# Mutations in a minibinder against an eL8/eL30/eS12/Gadd45 domain protein

The target was a ribosomal protein eL8/eL30/eS12/Gadd45 domain-containing protein from Eubacteriales.

Target sequence: MKKALGLLGLAKRAGRVSSGESACKEAIRFGSSYLILLAKDASANTKKNITDSCSFYDVPYAEIADKETLGGAIGNFYNAVVSVNDEGFAKGILNHIQANIKEGE

Starting binder: SKEEKLAKIKEDMVFFVSFMAEYVKIEGLEDEFPFLKGVSYKKLKKMSFDELKKMVIKIHKGLEDLPDEFYKDLFKEMADDIFKELQ

A model of the two together, with the target as the first chain:
């Protein structure tokens, strides 16, 4: 988790992140999104809206952390959803999310 | 499979070098890591396993000369993970 969140912070500094449901749905629609990150404590409605968009536009997604932690990684107070708008960052972040799950919870 | 493991290690090296290249650009460290100038994810995907391994080793060595801070430690940890996979 630390590596994935650190890389997300770097992606934000590089200008490669959208945050919030509206901006993330726009990024998904326009083909800018390469990975969607959802807070585990995001509302069921938010998760369904975002994952439906991801499925329609074939964008991978993962649930990670909580809203405070996810938002904090990109310099915000909280975020339910974040979009990684760069292929390299997205694949690498997802890889570290998957490795973190494999090594523990 | 062995082929799948080697492909994953190569992919990890590509991600690592790509992230480090962005980091040095943002921090103004390109003079300390000149071999990372103009490096992109697309270019790295086309490099050989051995070329990528050489780049990871150069980065890891160069990280020793940087001041201690979160991203130095993060990148050292990522490089160490790659070296473990190579063993």
């Amino acid at each position: 988790m630390k590596k994935a969140l650190g890389l997300l912070g770097l992606a934000k500094r590089a200008g490669r992140v959208s945050s919030g449901e509206s901006a993330c749905k726009e990024a998904i629609r326009f083909g800018s999104s390469y990975l969607i990150l959802l807070a585990k404590d995001a509302s069921a409605n938010t998760k369904k809206n975002i994952t439906d968009s991801c499925s329609f536009y074939d964008v991978p997604y993962a649930e990670i952390a909580d809203k405070e932690t996810l938002g904090g990684a990109i310099g915000n107070f909280y975020n339910a959803v974040v979009s990684v708008n760069d292929e390299g960052f997205a694949k690498g972040i997802l890889n570290h999310i998957q490795a973190n799950i494999k090594e523990g919870e | 499979s062995k082929e799948e493991k080697l492909a994953k290690i190569k992919e990890d090296m590509v991600f690592f070098v790509s992230f480090m290249a962005e980091y040095v650009k943002i921090e103004g460290l390109e003079d300390e890591f000149p071999f990372l100038k103009g490096v992109s994810y697309k270019k790295l995907k086309k490099m050989s396993f051995d070329e990528l391994k050489k780049m990871v080793i150069k980065i890891h060595k160069g990280l020793e000369d940087l001041p201690d801070e979160f991203y130095k430690d993060l990148f050292k940890e990522m490089a160490d993970d790659i070296f473990k996979e190579l063993q």

All structures and binding outcomes were computed, and none was tested experimentally.

## 1. E77D

Following E77D, the complex showed impaired predicted binding. Glu77, in binder helix 4, had formed a salt bridge with target Lys2 and packed against Lys3. Aspartate kept the charge but lost the bridge and only grazed Lys3, probably because it is one carbon shorter. The starting design remained the parent.

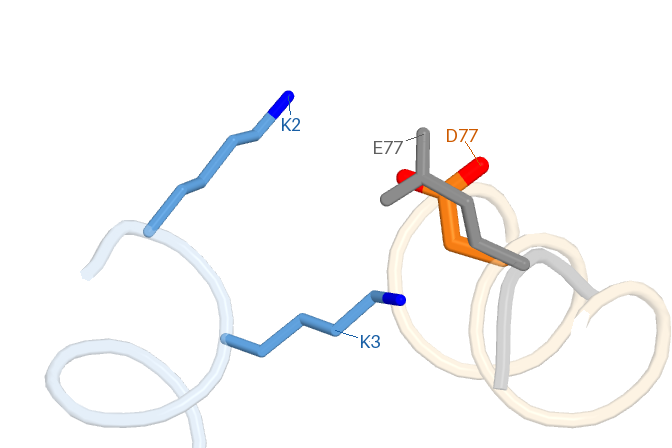
The E77D site near target Lys2 and Lys3, with the old side chain in gray, the new one in orange and target residues in blue. Each close-up shows one of several predicted models, with close polar atoms joined by dashes; the description keeps to bonds found in a majority of the models.

## 2. L74W

Against the parent, the L74W candidate lost heavily on predicted affinity. Leu74, in binder helix 4, had rested on target Lys3 and Gly6. With tryptophan, no reliable bound arrangement emerged. Glycine lets a neighboring helix approach closely, and the bulky indole may have prevented that approach.

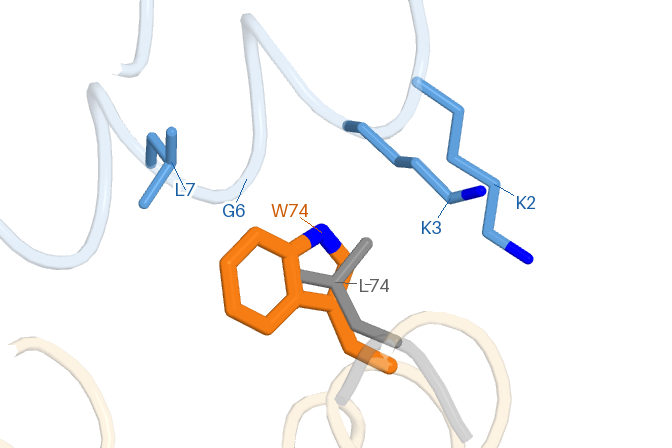
The L74W site with target Lys2, Lys3, Gly6 and Leu7.

## 3. F15N and E77D

Incorporating F15N and E77D sharply reduced predicted affinity. Phe15, in binder helix 1, had covered target Lys91, Gly92 and Asn95, whereas the small, polar asparagine made no lasting contact. Asp77 again lacked the bridge to target Lys2. Binder Asp12 and Tyr41 also lost their contacts. E77D alone had cost less, suggesting that removing the nonpolar bulk at position 15 added to the damage.

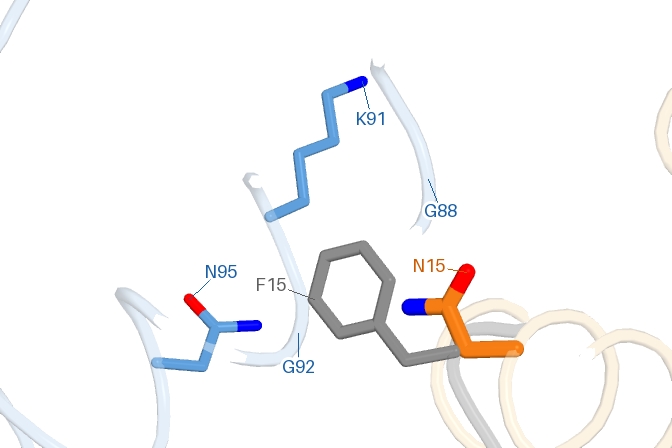
The F15N site with target Gly88, Lys91, Gly92 and Asn95.

## 4. Y41F

Y41F, in binder helix 2, weakened predicted binding. Tyr41 had lain against target Glu87 and Gly88, but phenylalanine reached only Gly88. The hydrogen bond from binder Asp12 to target Asn95 also disappeared. The tyrosine hydroxyl may suit this charged edge of the site better than a bare ring.

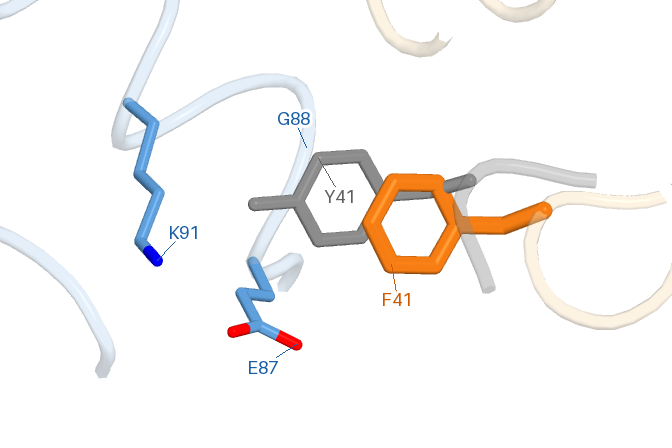
The Y41F site with target Glu87, Gly88 and Lys91.

## 5. Y71L and D81A

In terms of predicted binding, Y71L with D81A was a step backward. In binder helix 4, Tyr71 had packed on target Leu10 and hydrogen-bonded to the backbone at Gly6 and Leu10, while Asp81 had paired with Lys3. Neither replacement side chain can make such polar bonds. The binder adopted a different pose, with Leu71 against target Gly88 and Phe89 and Ala81 disengaged. Either loss could have caused the shift.

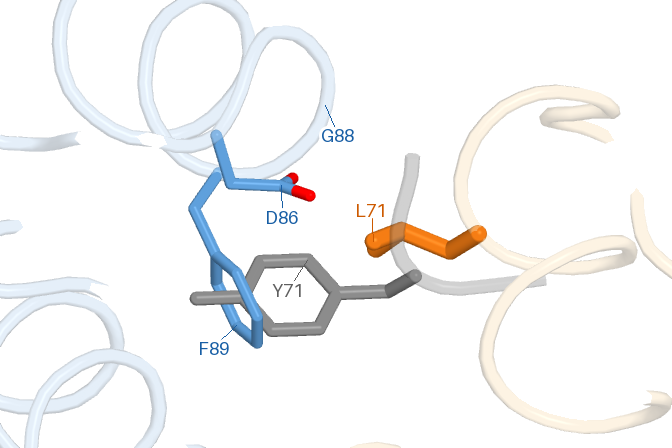
The Y71L site with target Asp86, Gly88 and Phe89, the old binder superimposed on the new pose.

## 6. Y23L

With Y23L in place, the binder was predicted to underperform the parent. Leucine touched target Leu10 from binder helix 1, as Tyr23 had, but the overall pose changed. The broad aromatic ring may have helped set the binder's orientation, although the retained contact did not explain the loss.

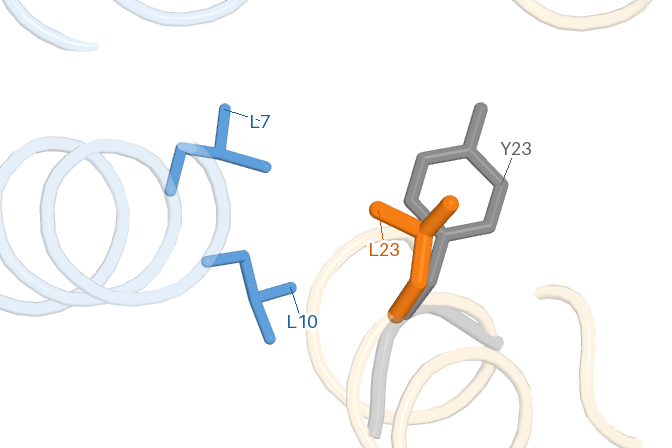
The Y23L site with target Leu7 and Leu10, the old binder superimposed on the new pose.

## 7. E22A and E30Y

Following E22A and E30Y, the complex showed improved predicted binding. Ala22, in binder helix 1, gave up glutamate's salt bridge to target Arg16 but still touched Phe89. Loop position 30 had no stable target contact before or after. Binder Phe19 gained packing against target Leu10 and Ile93, while Met78 lost Lys3. Closer nonpolar packing may have outweighed the lost bridge, though neither mutation was tested alone. This candidate became the parent.

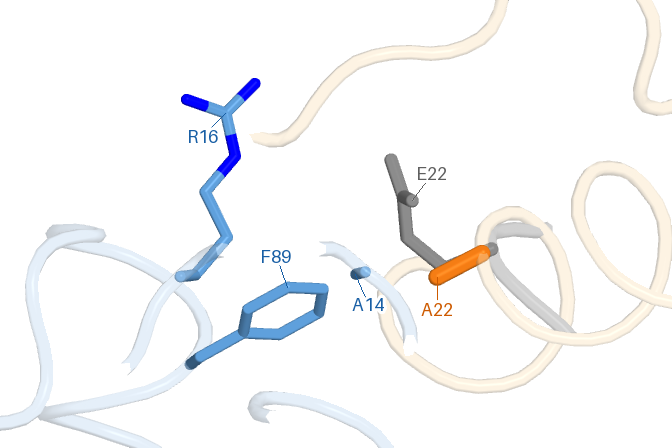
The E22A site with target Ala14, Arg16 and Phe89.

## 8. F19H

Against the new parent, the F19H candidate lost by a wide margin on predicted affinity. Phe19, in binder helix 1, had occupied a hydrophobic patch of target Leu7, Leu10, Phe89, Gly92 and Ile93. The smaller, more polar histidine retained only Leu7 and Phe89. In this parent it apparently gave up packing without finding a polar partner, and contacts gained elsewhere did not compensate.

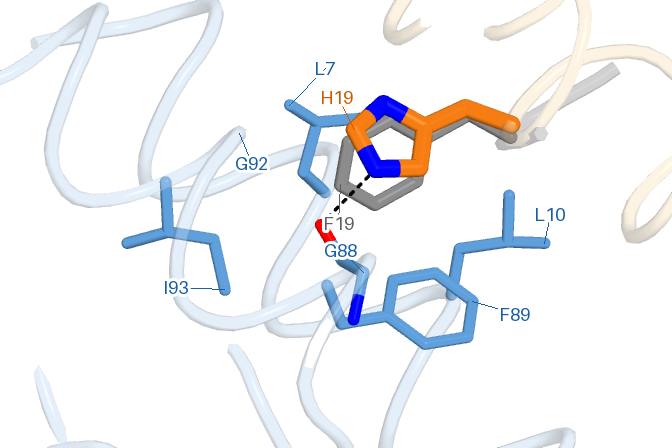
The F19H site with target Leu7, Leu10, Gly88, Phe89, Gly92 and Ile93.

## 9. L6E and P67K

Incorporating L6E and P67K reduced predicted affinity. Neither binder position, 6 in helix 1 or 67 in a loop, engaged the target steadily before or after. Binder Phe19 lost its contact with target Ile93. An indirect effect on the binder's shape was possible, but the contacts gave no clear cause.

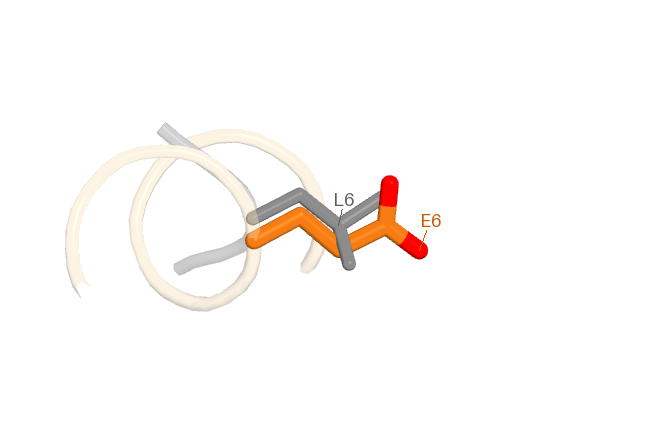
The L6E site, with no target residue near enough to be drawn.

## 10. F15L and I26L

F15L and I26L, both in binder helix 1, together strengthened predicted binding. Leu15 packed on target Gly88 and Lys91, leaving Gly92 and Asn95, which phenylalanine had covered. Leu26 kept isoleucine's contacts with target Arg13 and Ala14.

Binder Phe19 exchanged target Leu10 and Ile93 for Gly88, Tyr41 gained a hydrogen bond to Lys91, and Leu74 reached Lys2, while Asp12 lost its bond to Asn95. The leucines appeared to reseat the helix while keeping both positions nonpolar, but their separate contributions were unresolved. Both were carried forward into the new parent.

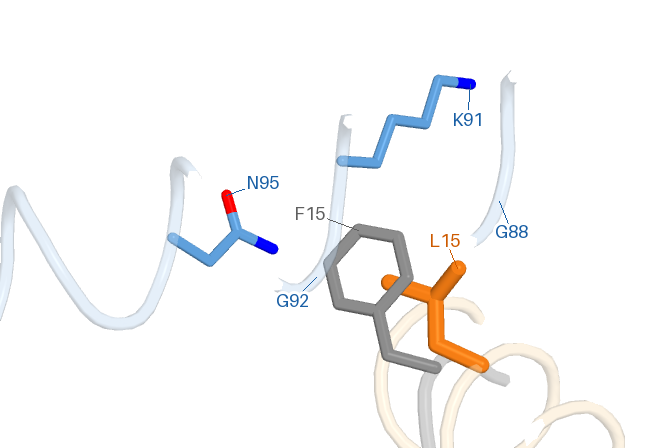
The F15L site with target Gly88, Lys91, Gly92 and Asn95.

## 11. A22D

In terms of predicted binding, A22D was neither a gain nor a loss. Binder Ala22 had only brushed target Phe89. Aspartate packed against it but did not restore the original glutamate's salt bridge to Arg16, perhaps for lack of reach. The parent kept Ala22.

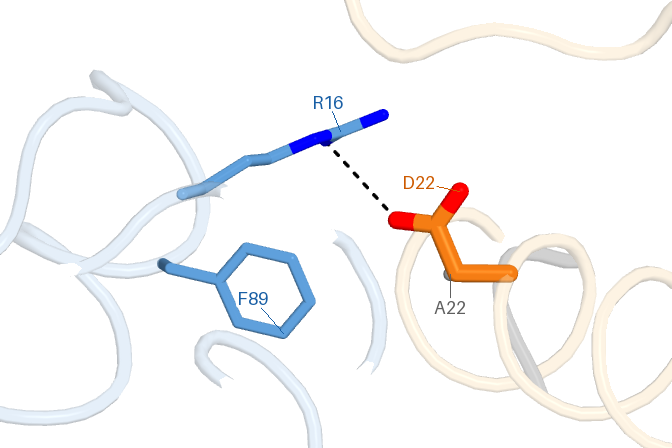
The A22D site with target Arg16 and Phe89.

## 12. E27G and Y71R

With E27G and Y71R in place, the binder was predicted to fall far below the parent, and it could not be placed reliably on the target. Binder Glu27 had formed a salt bridge with target Arg13, and Tyr71 had both packed and hydrogen-bonded at Gly6 and Leu10. Glycine removed the charge and may have loosened helix 1, while arginine put a positive charge on a face already bearing Arg13. Either could have been responsible.

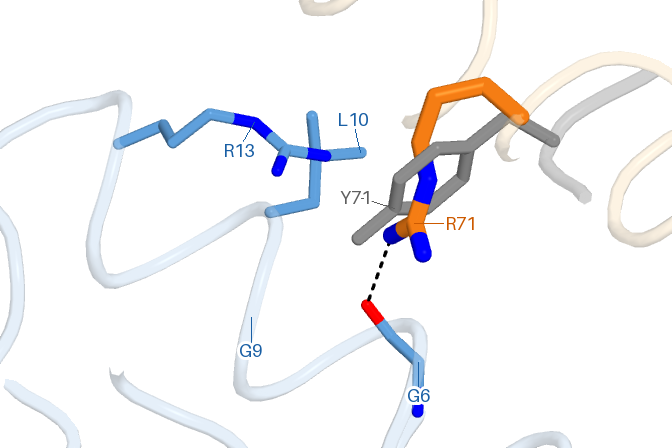
The Y71R site with target Gly6, Gly9, Leu10 and Arg13.

## 13. F19H

Following F19H, this time in the parent carrying Leu15 and Leu26, the complex showed improved predicted binding. Histidine kept phenylalanine's packing on target Leu7, Gly88 and Phe89, lost Gly92, and added a hydrogen bond to the Gly88 backbone.

In candidate 8, the same mutation had cost packing on target Leu10 and Ile93 and formed no such bond. Here Phe19 had already left those residues for Gly88, so histidine plausibly had less to lose and a polar partner within reach. This candidate became the parent.

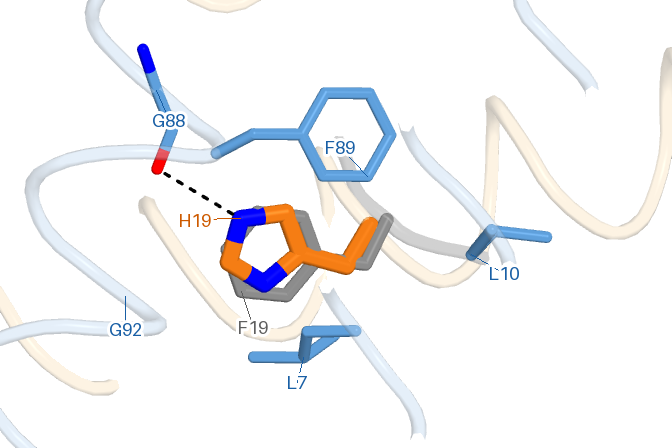
The F19H site with target Leu7, Leu10, Gly88, Phe89 and Gly92.

## 14. L26I and F70K

Against the parent, the candidate carrying L26I and F70K lost on predicted affinity. Binder Ile26 kept target Arg13 and Ala14 but lacked leucine's contact with Leu10. Phe70, in binder helix 4, had packed on target Lys2 and Gly6, whereas lysine made no persistent contact, possibly repelled by Lys2. Binder Tyr71 also lost its hold on Gly6, and His19 its packing on Gly88. The loss could not be assigned to one mutation.

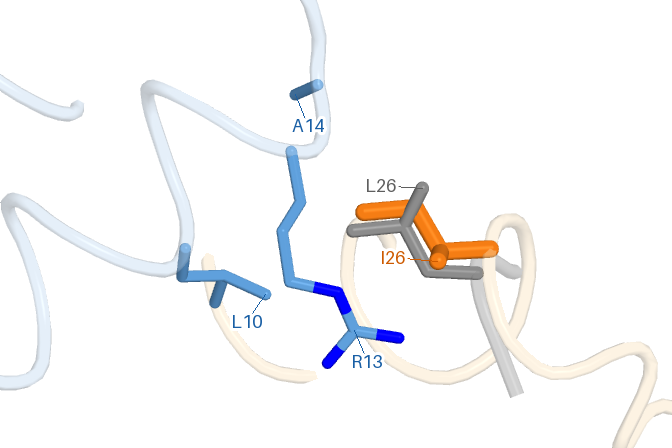
The L26I site with target Leu10, Arg13 and Ala14.

## 15. F75Y

Incorporating F75Y greatly reduced predicted affinity. Phe75, in binder helix 4, had packed against target Leu10, but tyrosine made only glancing contact with Leu7 and Leu10. The added hydroxyl was probably hard to accommodate among these nonpolar side chains, which offer it no hydrogen-bond partner.

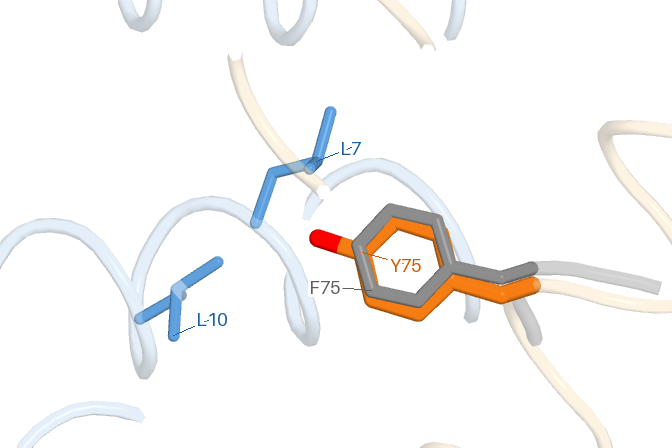
The F75Y site with target Leu7 and Leu10.

## 16. L74R and M78Q

L74R and M78Q, both in binder helix 4, severely weakened predicted binding and left no dependable model of the complex. Leu74 had packed on target Lys2, Lys3 and Gly6, and Met78 on Lys3, Leu7 and His96. Arginine brought bulk and positive charge beside the lysines, and glutamine made a nonpolar contact polar. Both were plausible causes.

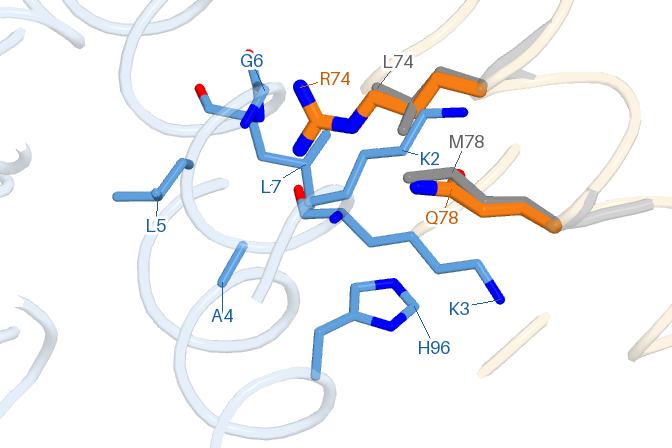
The L74R and M78Q sites with target residues including Lys2, Lys3, Gly6, Leu7 and His96, the variant superimposed on the parent's pose.

## Final design and target preferences

Candidate 13 was the best overall, carrying F15L, F19H, E22A, I26L and E30Y. Its interface was modelled with confidence, and its predicted binding was far better than that of the starting design.

Final binder: SKEEKLAKIKEDMVLFVSHMAAYVKLEGLYDEFPFLKGVSYKKLKKMSFDELKKMVIKIHKGLEDLPDEFYKDLFKEMADDIFKELQ

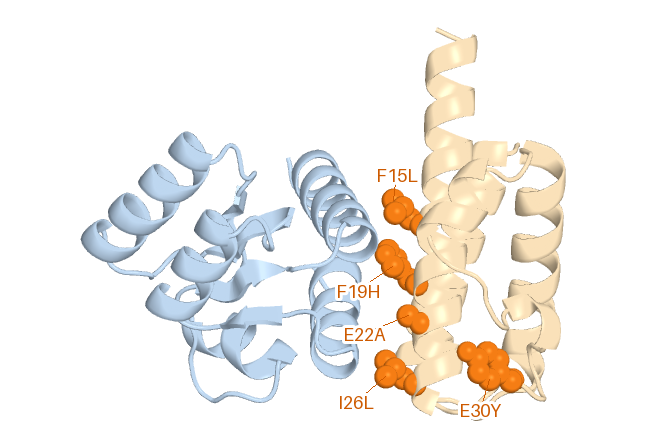
The final complex, with the target in pale blue, the binder in pale orange and side chains that differ from the start as orange spheres.

The predictions favored nonpolar cover for target Gly6, Leu7 and Leu10, supplied by binder Tyr23, Leu26, Phe70, Leu74, Phe75 and Met78, with Tyr71 adding hydrogen bonds to the target backbone. Around target Gly88 and Lys91, they favored Leu15, hydroxyl-bearing Tyr41 and His19, although histidine helped only once Leu15 and Leu26 were present. Acidic binder residues met the basic rim: Glu27 with Arg13, Asp81 with Lys3, and Glu77, preferred over the shorter aspartate, with Lys2. A bridge to target Arg16 appeared dispensable.

The predictions argued against tryptophan at binder position 74, a hydroxyl at 75, leucine at 23 and a small polar residue at 15. Positive charges at 70, 71 or 74 also appeared best avoided on this basic surface, although each was tested only alongside another mutation.